# Sequence changes in an antibody Fv modelled against a Sphingomonas DUF3168 protein

The target was a DUF3168 domain-containing protein from Sphingomonas: MSSPIAAAELGIFDALSAGVTLAPVFQDVPDGTTAPIVILAELSGDPIGGKGSRSLRLSLTVTTEVWQEQRQPILDLQEEVRVAIDGRKLLVDGYEVTMISAGSEARQVGPAQYFGTSTFDGFVTPA

The starting Fv, numbered sequentially along its heavy (H:) and light (L:) chains, was: VH: QVKLVESGGGVVQPGRSLRLSCEASGFTFSDYNMHWVRQAPGKGLEWVAVILARTGSTYYADSVKGRFTISRDNSKNTVFMQMDSLRAEDTAVYYCHRGNKLGGGLDSYWGQGTLVTVSS VL: DIQMTQSPSTLSASVGDRVTITCRASQSILLGLAWYQQKAGKAPKLLIYKASILESGVPSRFSGSGSETDFTLTISSLQPDDVATYYCQQYLGTSSTFGQGTKVEIK

Co-folded model of the target and the binder:
């Protein structure tokens, strides 16, 4: 039986990879990686419940980047990320993972470069 | 089974308009990005346009930007392309092409194409 | 715009030969590359996506490799049924570009 955080990582990565069409999804970013990309940047979990509970409250940050002059492509990519995981029940390795969008932000960081951050809050519990 | 059927091709004079349709069946149409790809006689493939499933956003090749408009009607499982200000160089077989659901790849499903001929 | 340069333009080989077709992108496209086979009068058929993943139903003699800018389609043992024109396509992001094609013939 894997740990609850490991199960959450796997479930979220799989859901993002399945739902995102506009960019590859990475957990570990290779040297020299370009855009467009989606990165599962941070996943943390705090224990909840009484002693012996395997349940965690989760905080997730997904980052996105595109190299285009227009803003619309990063907004389209962020919407794909949101739809891939927001409000969905993910069943993985004996756990149920649920993530809810907590917000997103996109900004221009260069003449043809946009960077986005999407955050989610959720839970992993034994199924 | 997945099926894509293009229609609306024909012979038209330069400067005129034509509307292509692609009727889809065998899959959940609203989940998929839809593309048009064209091939001039004896030439290679040229991507023309896409409409995204999630946002409805559209993107075009530079060669058609401002003249062509891709759209979709999910209730009719149909993608359209309105082609205005047609030029001789727009003569091609136009293929409807389904983008991949989940996981980001292009799919293997193409229609048989519809021929557009622009000549005086 | 990302340009895709495909070589050779025409390739003639014998049945059973190993053939390779290369495709180079003008900038990194990561793994966002597909290979298509098109026979005369037919719509293109997807062979490989994400640079190396074989589409269902495609013979195992086809393989793809490469990443970033340099990609290769390999036919390990050319068969008569493989006479076709082959295209690479970059599909990363919201737009797409095809290579100019490689016509494969039997000597």
């Amino acid at each position: 039986m894997s740990s609850p955080i490991a199960a959450a990582e796997l479930g979220i990565f799989d859901a993002l990879s399945a739902g995102v069409t506009l960019a590859p999804v990475f957990q570990d970013v290779p040297d020299g990686t370009t855009a467009p990309i989606v990165i599962l940047a941070e996943l943390s979990g705090d224990p909840i419940g009484g002693k012996g509970s395997r349940s965690l409250r989760l905080s997730l940050t997904v980052t996105t980047e595109v190299w285009q002059e227009q803003r619309q492509p990063i907004l389209d990519l962020q919407e794909e990320v949101r739809v891939a995981i927001d409000g969905r029940k993910l069943l993985v390795d004996g756990y149920e993972v649920t993530m809810i969008s907590a917000g997103s932000e996109a900004r221009q960081v260069g003449p043809a470069q946009y960077f986005g951050t999407s955050t989610f809050d959720g839970f992993v519990t034994p199924a | 089974q997945v099926k894509l059927v293009e229609s609306g091709g024909g012979v038209v004079q330069p400067g005129r308009s034509l509307r292509l349709s692609c009727e889809a069946s065998g899959f959940t149409f609203s989940d998929y990005n839809m593309h048009w790809v064209r091939q001039a006689p004896g030439k290679g493939l040229e991507w023309v346009a896409v409409i995204l499933a999630r946002t409805g956003s559209t993107y075009y090749a530079d060669s058609v930007k401002g003249r062509f408009t891709i759209s979709r009607d999910n209730s009719k499982n149909t993608v359209f392309m309105q082609m205005d200000s047609l030029r001789a160089e727009d003569t091609a077989v136009y293929y409807c092409h389904r983008g991949n659901k989940l996981g980001g790849g292009l799919d293997s499903y193409w229609g048989q194409g519809t021929l557009v001929t622009v000549s005086s | 715009d990302i340009q895709m340069t495909q070589s050779p333009s025409t390739l003639s080989a014998s049945v059973g030969d190993r053939v390779t077709i290369t495709c180079r992108a003008s900038q990194s496209i990561l793994l966002g590359l597909a290979w298509y086979q098109q026979k005369a009068g037919k719509a293109p058929k997807l062979l490989i996506y994400k640079a190396s993943i074989l589409e269902s139903g495609v013979p195992s003699r086809f393989s793809g490799s490469g990443s970033e800018t340099d990609f290769t389609l390999t036919i390990s043992s050319l068969q008569p049924d493989d006479v076709a024109t082959y295209y690479c396509q970059q599909y990363l992001g919201t737009s797409s570009t095809f290579g100019q094609g490689t016509k494969v013939e039997i000597k």

All structures and binding outcomes here were computed, not measured.

## 1. L to I at position H:102

In CDR-H3, H:L102 only grazed the target's A18 and G19 (target residues carry no prefix). Changing it to I yielded a far looser predicted binder, with no reliable pose. Isoleucine branches right beside the backbone, so it may have disturbed the loop's shape.

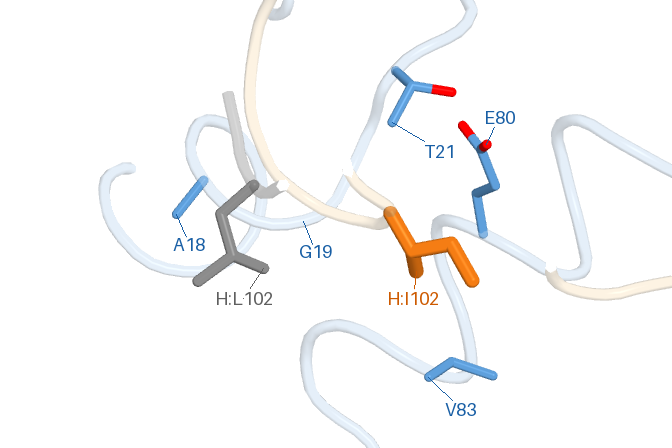
L to I at H:102, overlaid on the earlier pose near A18, G19 and T21, with the old side chain gray, the new one orange and target residues blue. These views use one predicted model apiece and draw its polar contacts as dashes; the text follows the consensus of the predictions, so the two can differ.

## 2. L to K at position H:102, G to W at position L:93

This mutant changed H:L102 together with L:G93, whose backbone in CDR-L3 hydrogen-bonded to that of L22. Versus the template, still the starting design, it was predicted to bind far worse. No trustworthy pose emerged. Tryptophan could have crowded the backbone contact, but the lysine may also have mattered.

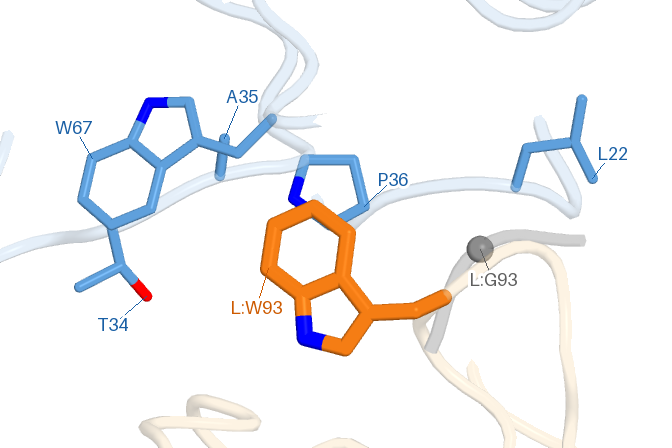
G to W at L:93, overlaid on the earlier pose near L22, P36 and W67.

## 3. L to V at position H:102

Valine replaced the leucine that brushed A18 and G19. The prediction was that this greatly weakened binding, and the Fv could not be placed with confidence. Valine shares isoleucine's β-branch, which suggested that this loop position disliked branching near the backbone.

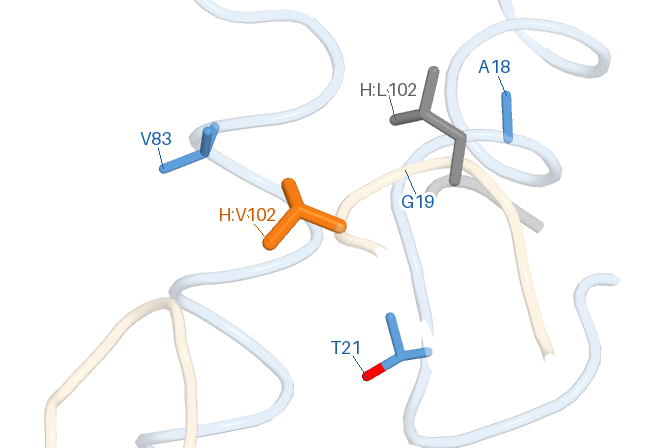
L to V at H:102, overlaid on the earlier pose near A18, G19 and T21.

## 4. L to F at position L:30

L:L30, in CDR-L1, rested against P24 and T33 in a target loop. With phenylalanine there, the modelled hold on the target tightened, and this mutant became the template. The ring kept both contacts and reached F26, probably burying more nonpolar surface.

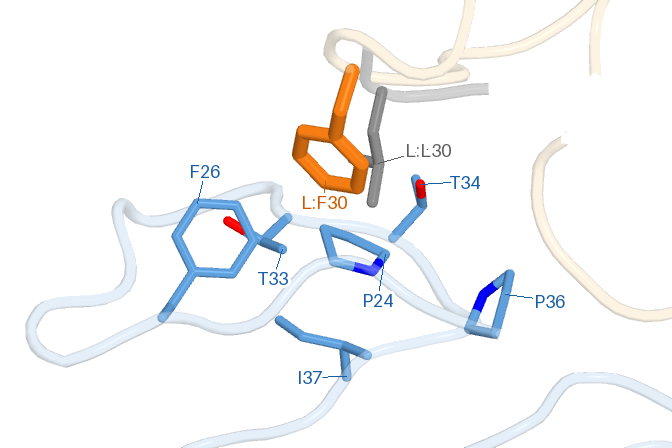
L to F at L:30, with P24, F26 and T33.

## 5. R to V at position H:54

H:R54, in CDR-H2, lay against E80 and V83 on a target helix. Predicted engagement intensified with valine, and the change was carried forward.

H:V54 touched E79 as well as E80 and V83, while H:Y59 lost its packing against D76. Arginine might seem the natural partner for glutamates, but it had shown no salt bridge. A compact nonpolar group probably fitted better against V83 and the glutamates' carbon stems.

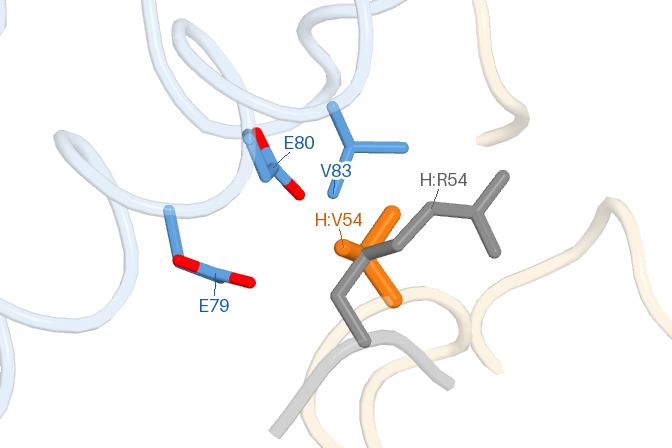
R to V at H:54, with E79, E80 and V83.

## 6. L to F at position H:102, G to S at H:104, F to K at L:30, L to V at L:92

In the template, L:F30 contacted F26 and T33. The others made only glancing contacts: H:L102 with A18, G19 and T21, H:G104 with S17 and A18, and L:L92 with L22, P24 and P36. Together the changes yielded a looser predicted binder and were dropped.

H:F102 had no steady contact, H:S104 skimmed A18, and L:K30 kept only F26. L:V92 settled against P36, and H:Y59 regained its packing with D76. Putting a charge beside F26 was a plausible cost, though no change was isolated.

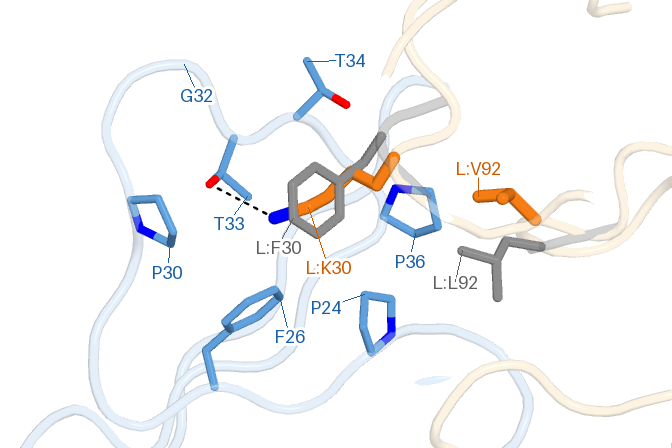
F to K at L:30 and L to V at L:92, with P24, F26, T33 and P36.

## 7. N to D at position H:33, S to T at H:57, Y to R at H:59, L to I at H:102

H:N33 hydrogen-bonded to T21, and both H:S57 and H:Y59 to D76. H:Y59 also leaned on P73, while H:L102 grazed A18, G19 and T21. Versus the template, this mutant was computed to bind far worse and had no dependable pose. It altered several hydrogen-bonding groups at once, though the isoleucine alone had been damaging in mutant 1.

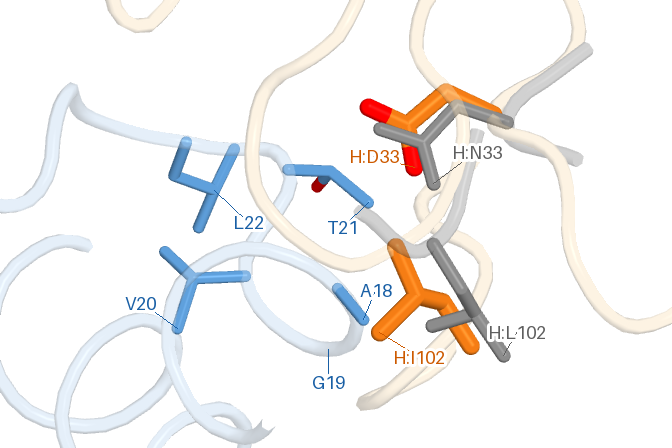
L to I at H:102 and N to D at H:33, overlaid on the earlier pose near A18, T21 and L22.

## 8. Y to H at position H:59

The CDR-H2 tyrosine covered P73 and hydrogen-bonded to D76. Histidine was predicted to weaken binding sharply. It still bonded to D76 but lost P73, suggesting that the larger ring's fit against the proline mattered and the hydrogen bond alone was not enough.

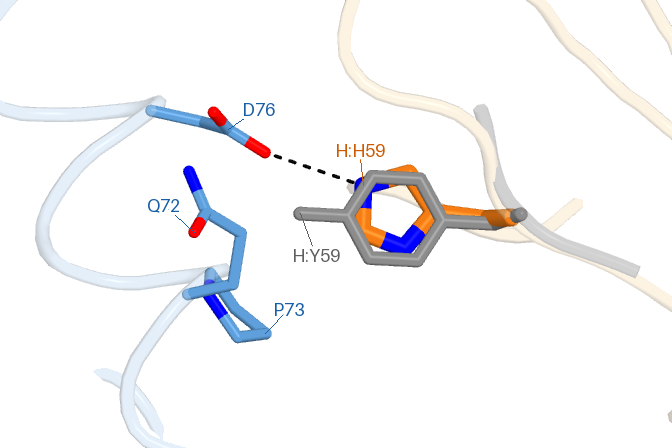
Y to H at H:59, with Q72, P73 and D76.

## 9. S to R at position H:57

H:S57 made a hydrogen bond to D76. With arginine, the predicted hold loosened. The new side chain touched Q72 and D76 but hydrogen-bonded only to Q72. The short hydroxyl was apparently better placed for the aspartate than a long, flexible cation.

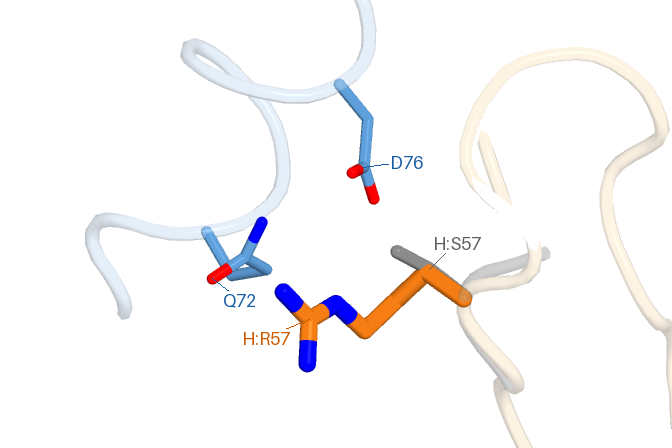
S to R at H:57, with Q72 and D76.

## 10. S to L at position H:57, G to F at position L:93

H:S57 bonded to D76, and L:G93 paired with the backbone of L22. The double mutant's modelled engagement waned steeply, leaving no credible pose. Leucine cannot replace a hydroxyl's hydrogen bond, and phenylalanine may have been too bulky at L:93. Either could have been responsible.

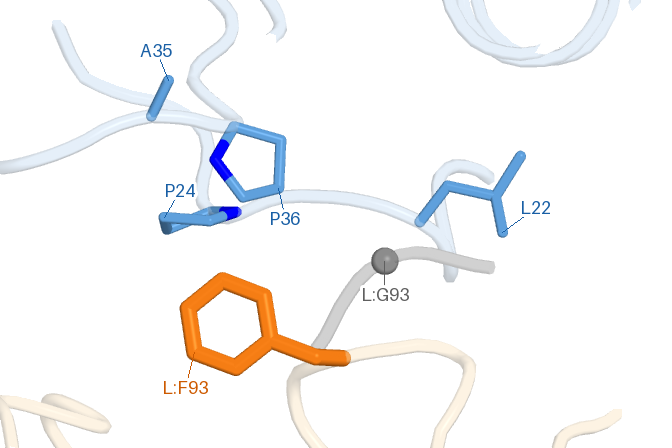
G to F at L:93, with L22, P24 and P36.

## 11. K to Q at position H:101, L to R at position H:102

Both CDR-H3 residues sat at the fringe, H:K101 brushing T21 and H:L102 brushing A18, G19 and T21. The pair yielded a tighter predicted binder, which became the template.

H:Q101 now nestled against T21, H:R102 hydrogen-bonded to the A18 backbone, and L:L92 gained firmer contact with P24. Arginine has no β-branch and can donate hydrogen bonds to exposed carbonyls, which may have suited this helix end. The credit could not be divided between the two changes.

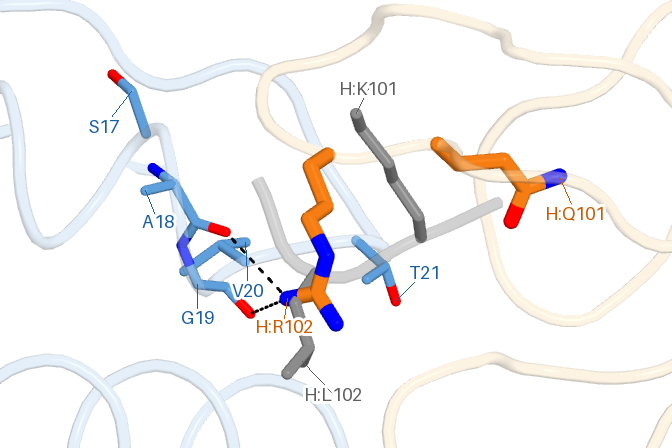
K to Q at H:101 and L to R at H:102, with the old binder overlaid on the new pose near A18 and T21.

## 12. Y to V at position H:59, G to P at H:104, F to L at L:30, G to H at L:93

H:Y59 engaged P73 and D76, L:F30 lay against F26 and P30, and L:G93 bonded to the L22 backbone. H:G104 had no stable contact. Versus the template, the mutant was predicted to bind much worse, and its pose was uncertain. Losing the tyrosine was one likely cause, given mutant 8, though proline could also have distorted CDR-H3.

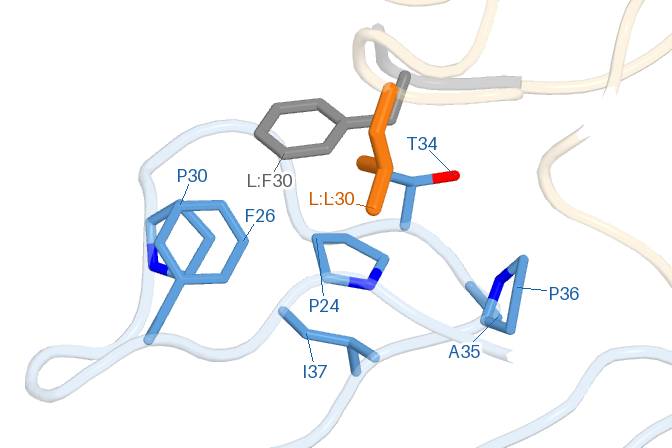
F to L at L:30, overlaid on the earlier pose near P24, F26 and P30.

## 13. S to T at position L:95

L:S95, in CDR-L3, had no lasting contact with the target. Threonine left predicted binding about unchanged and was not kept. It made no steady contact either, so its extra methyl group presumably had nothing to work against.

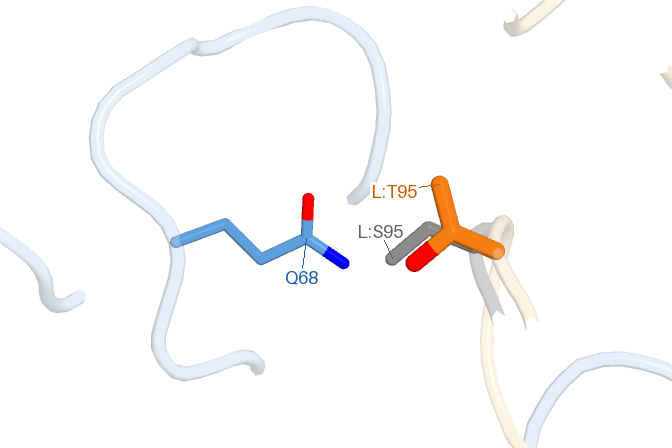
S to T at L:95, with Q68.

## 14. G to L at position H:99, F to L at L:30, G to M at L:32, G to T at L:93

H:G99 and L:G32 made no steady contacts, L:F30 touched F26 and P30, and L:G93 held its backbone bond to L22. With these changes the computed hold tightened, and the mutant became the template.

L:M32 reached P24, and L:L30 lay against F26 and T34. L:T93 lost the L22 bond and just brushed P36, while H:L99 stayed off the target. Elsewhere, H:Q101 gained hydrogen bonds to the backbone of V20, T21 and A23, and L:T94 lost contact with P73.

The methionine's packing and the glutamine's bonds plausibly explained the gain, though no single change could claim it. Neither L:F30 nor L:G93 was indispensable in this combination.

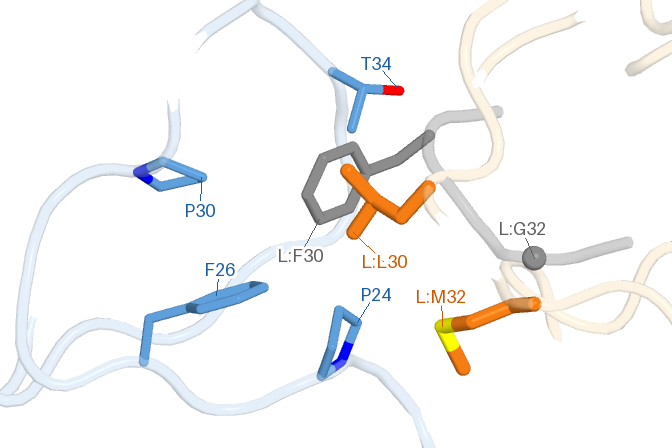
F to L at L:30 and G to M at L:32, with P24, F26 and T34.

## 15. L to Y at position L:92

L:L92 sat against P24, A35 and P36. With tyrosine, predicted engagement persisted about unchanged, so the leucine stayed.

L:Y92 kept those contacts and added hydrogen bonds to T34 and the backbone of A35 and P36. However, L:Q27 lost its bonds to T34 and A35, and H:Q101 lost its bond to V20. The tyrosine seemed to trade new bonds for existing ones.

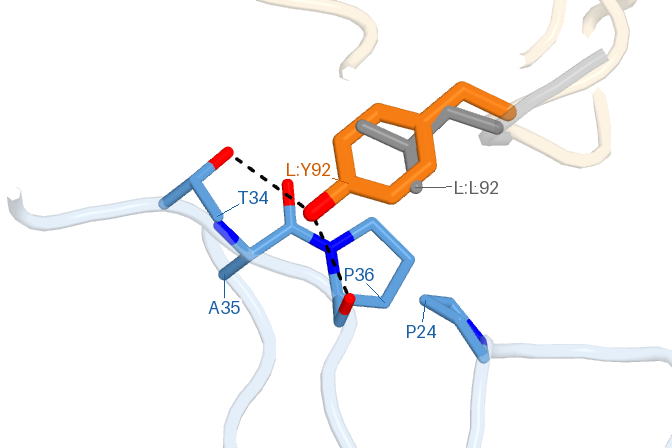
L to Y at L:92, with P24, T34, A35 and P36.

## What the predictions favored

The best design was mutant 14, predicted to bind far better than the start, with a confidently modelled interface: VH: QVKLVESGGGVVQPGRSLRLSCEASGFTFSDYNMHWVRQAPGKGLEWVAVILAVTGSTYYADSVKGRFTISRDNSKNTVFMQMDSLRAEDTAVYYCHRLNQRGGGLDSYWGQGTLVTVSS VL: DIQMTQSPSTLSASVGDRVTITCRASQSILLMLAWYQQKAGKAPKLLIYKASILESGVPSRFSGSGSETDFTLTISSLQPDDVATYYCQQYLTTSSTFGQGTKVEIK

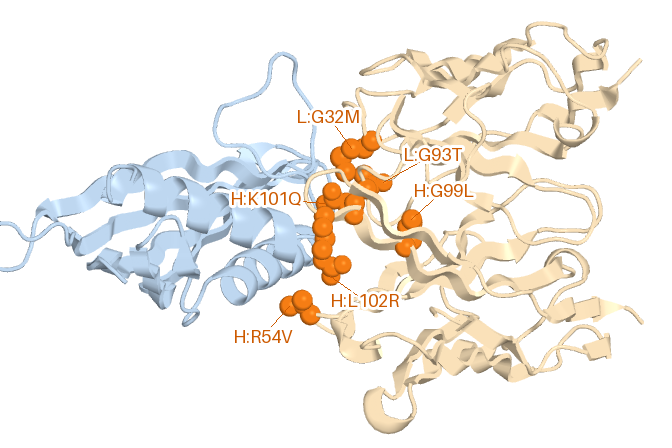
The final complex, with the target pale blue, the binder pale orange and side chains that differ from the start as orange spheres.

On the helix from Q72 to V83, the predictions favored a small hydroxyl at H:57 for D76, tyrosine at H:59 for P73 and D76, and compact valine at H:54. H:L52 and H:T55 supported this patch but were never varied. Despite the helix's acidity, arginine did worse than these residues at H:54 and H:57.

Along S17 to A23, the favored design offered hydrogen bonds to exposed backbone from H:Q101 and H:R102, with H:N33 bonding to T21. The loop surface around P24, F26 and P36 suited nonpolar side chains at L:30, L:32 and L:92, with L:Q27 bonding to T34 and A35.

The predictions argued against β-branched residues at H:102 and against giving up the tyrosine at H:59. Aromatic rings at L:93 also looked risky, although they appeared only alongside other changes.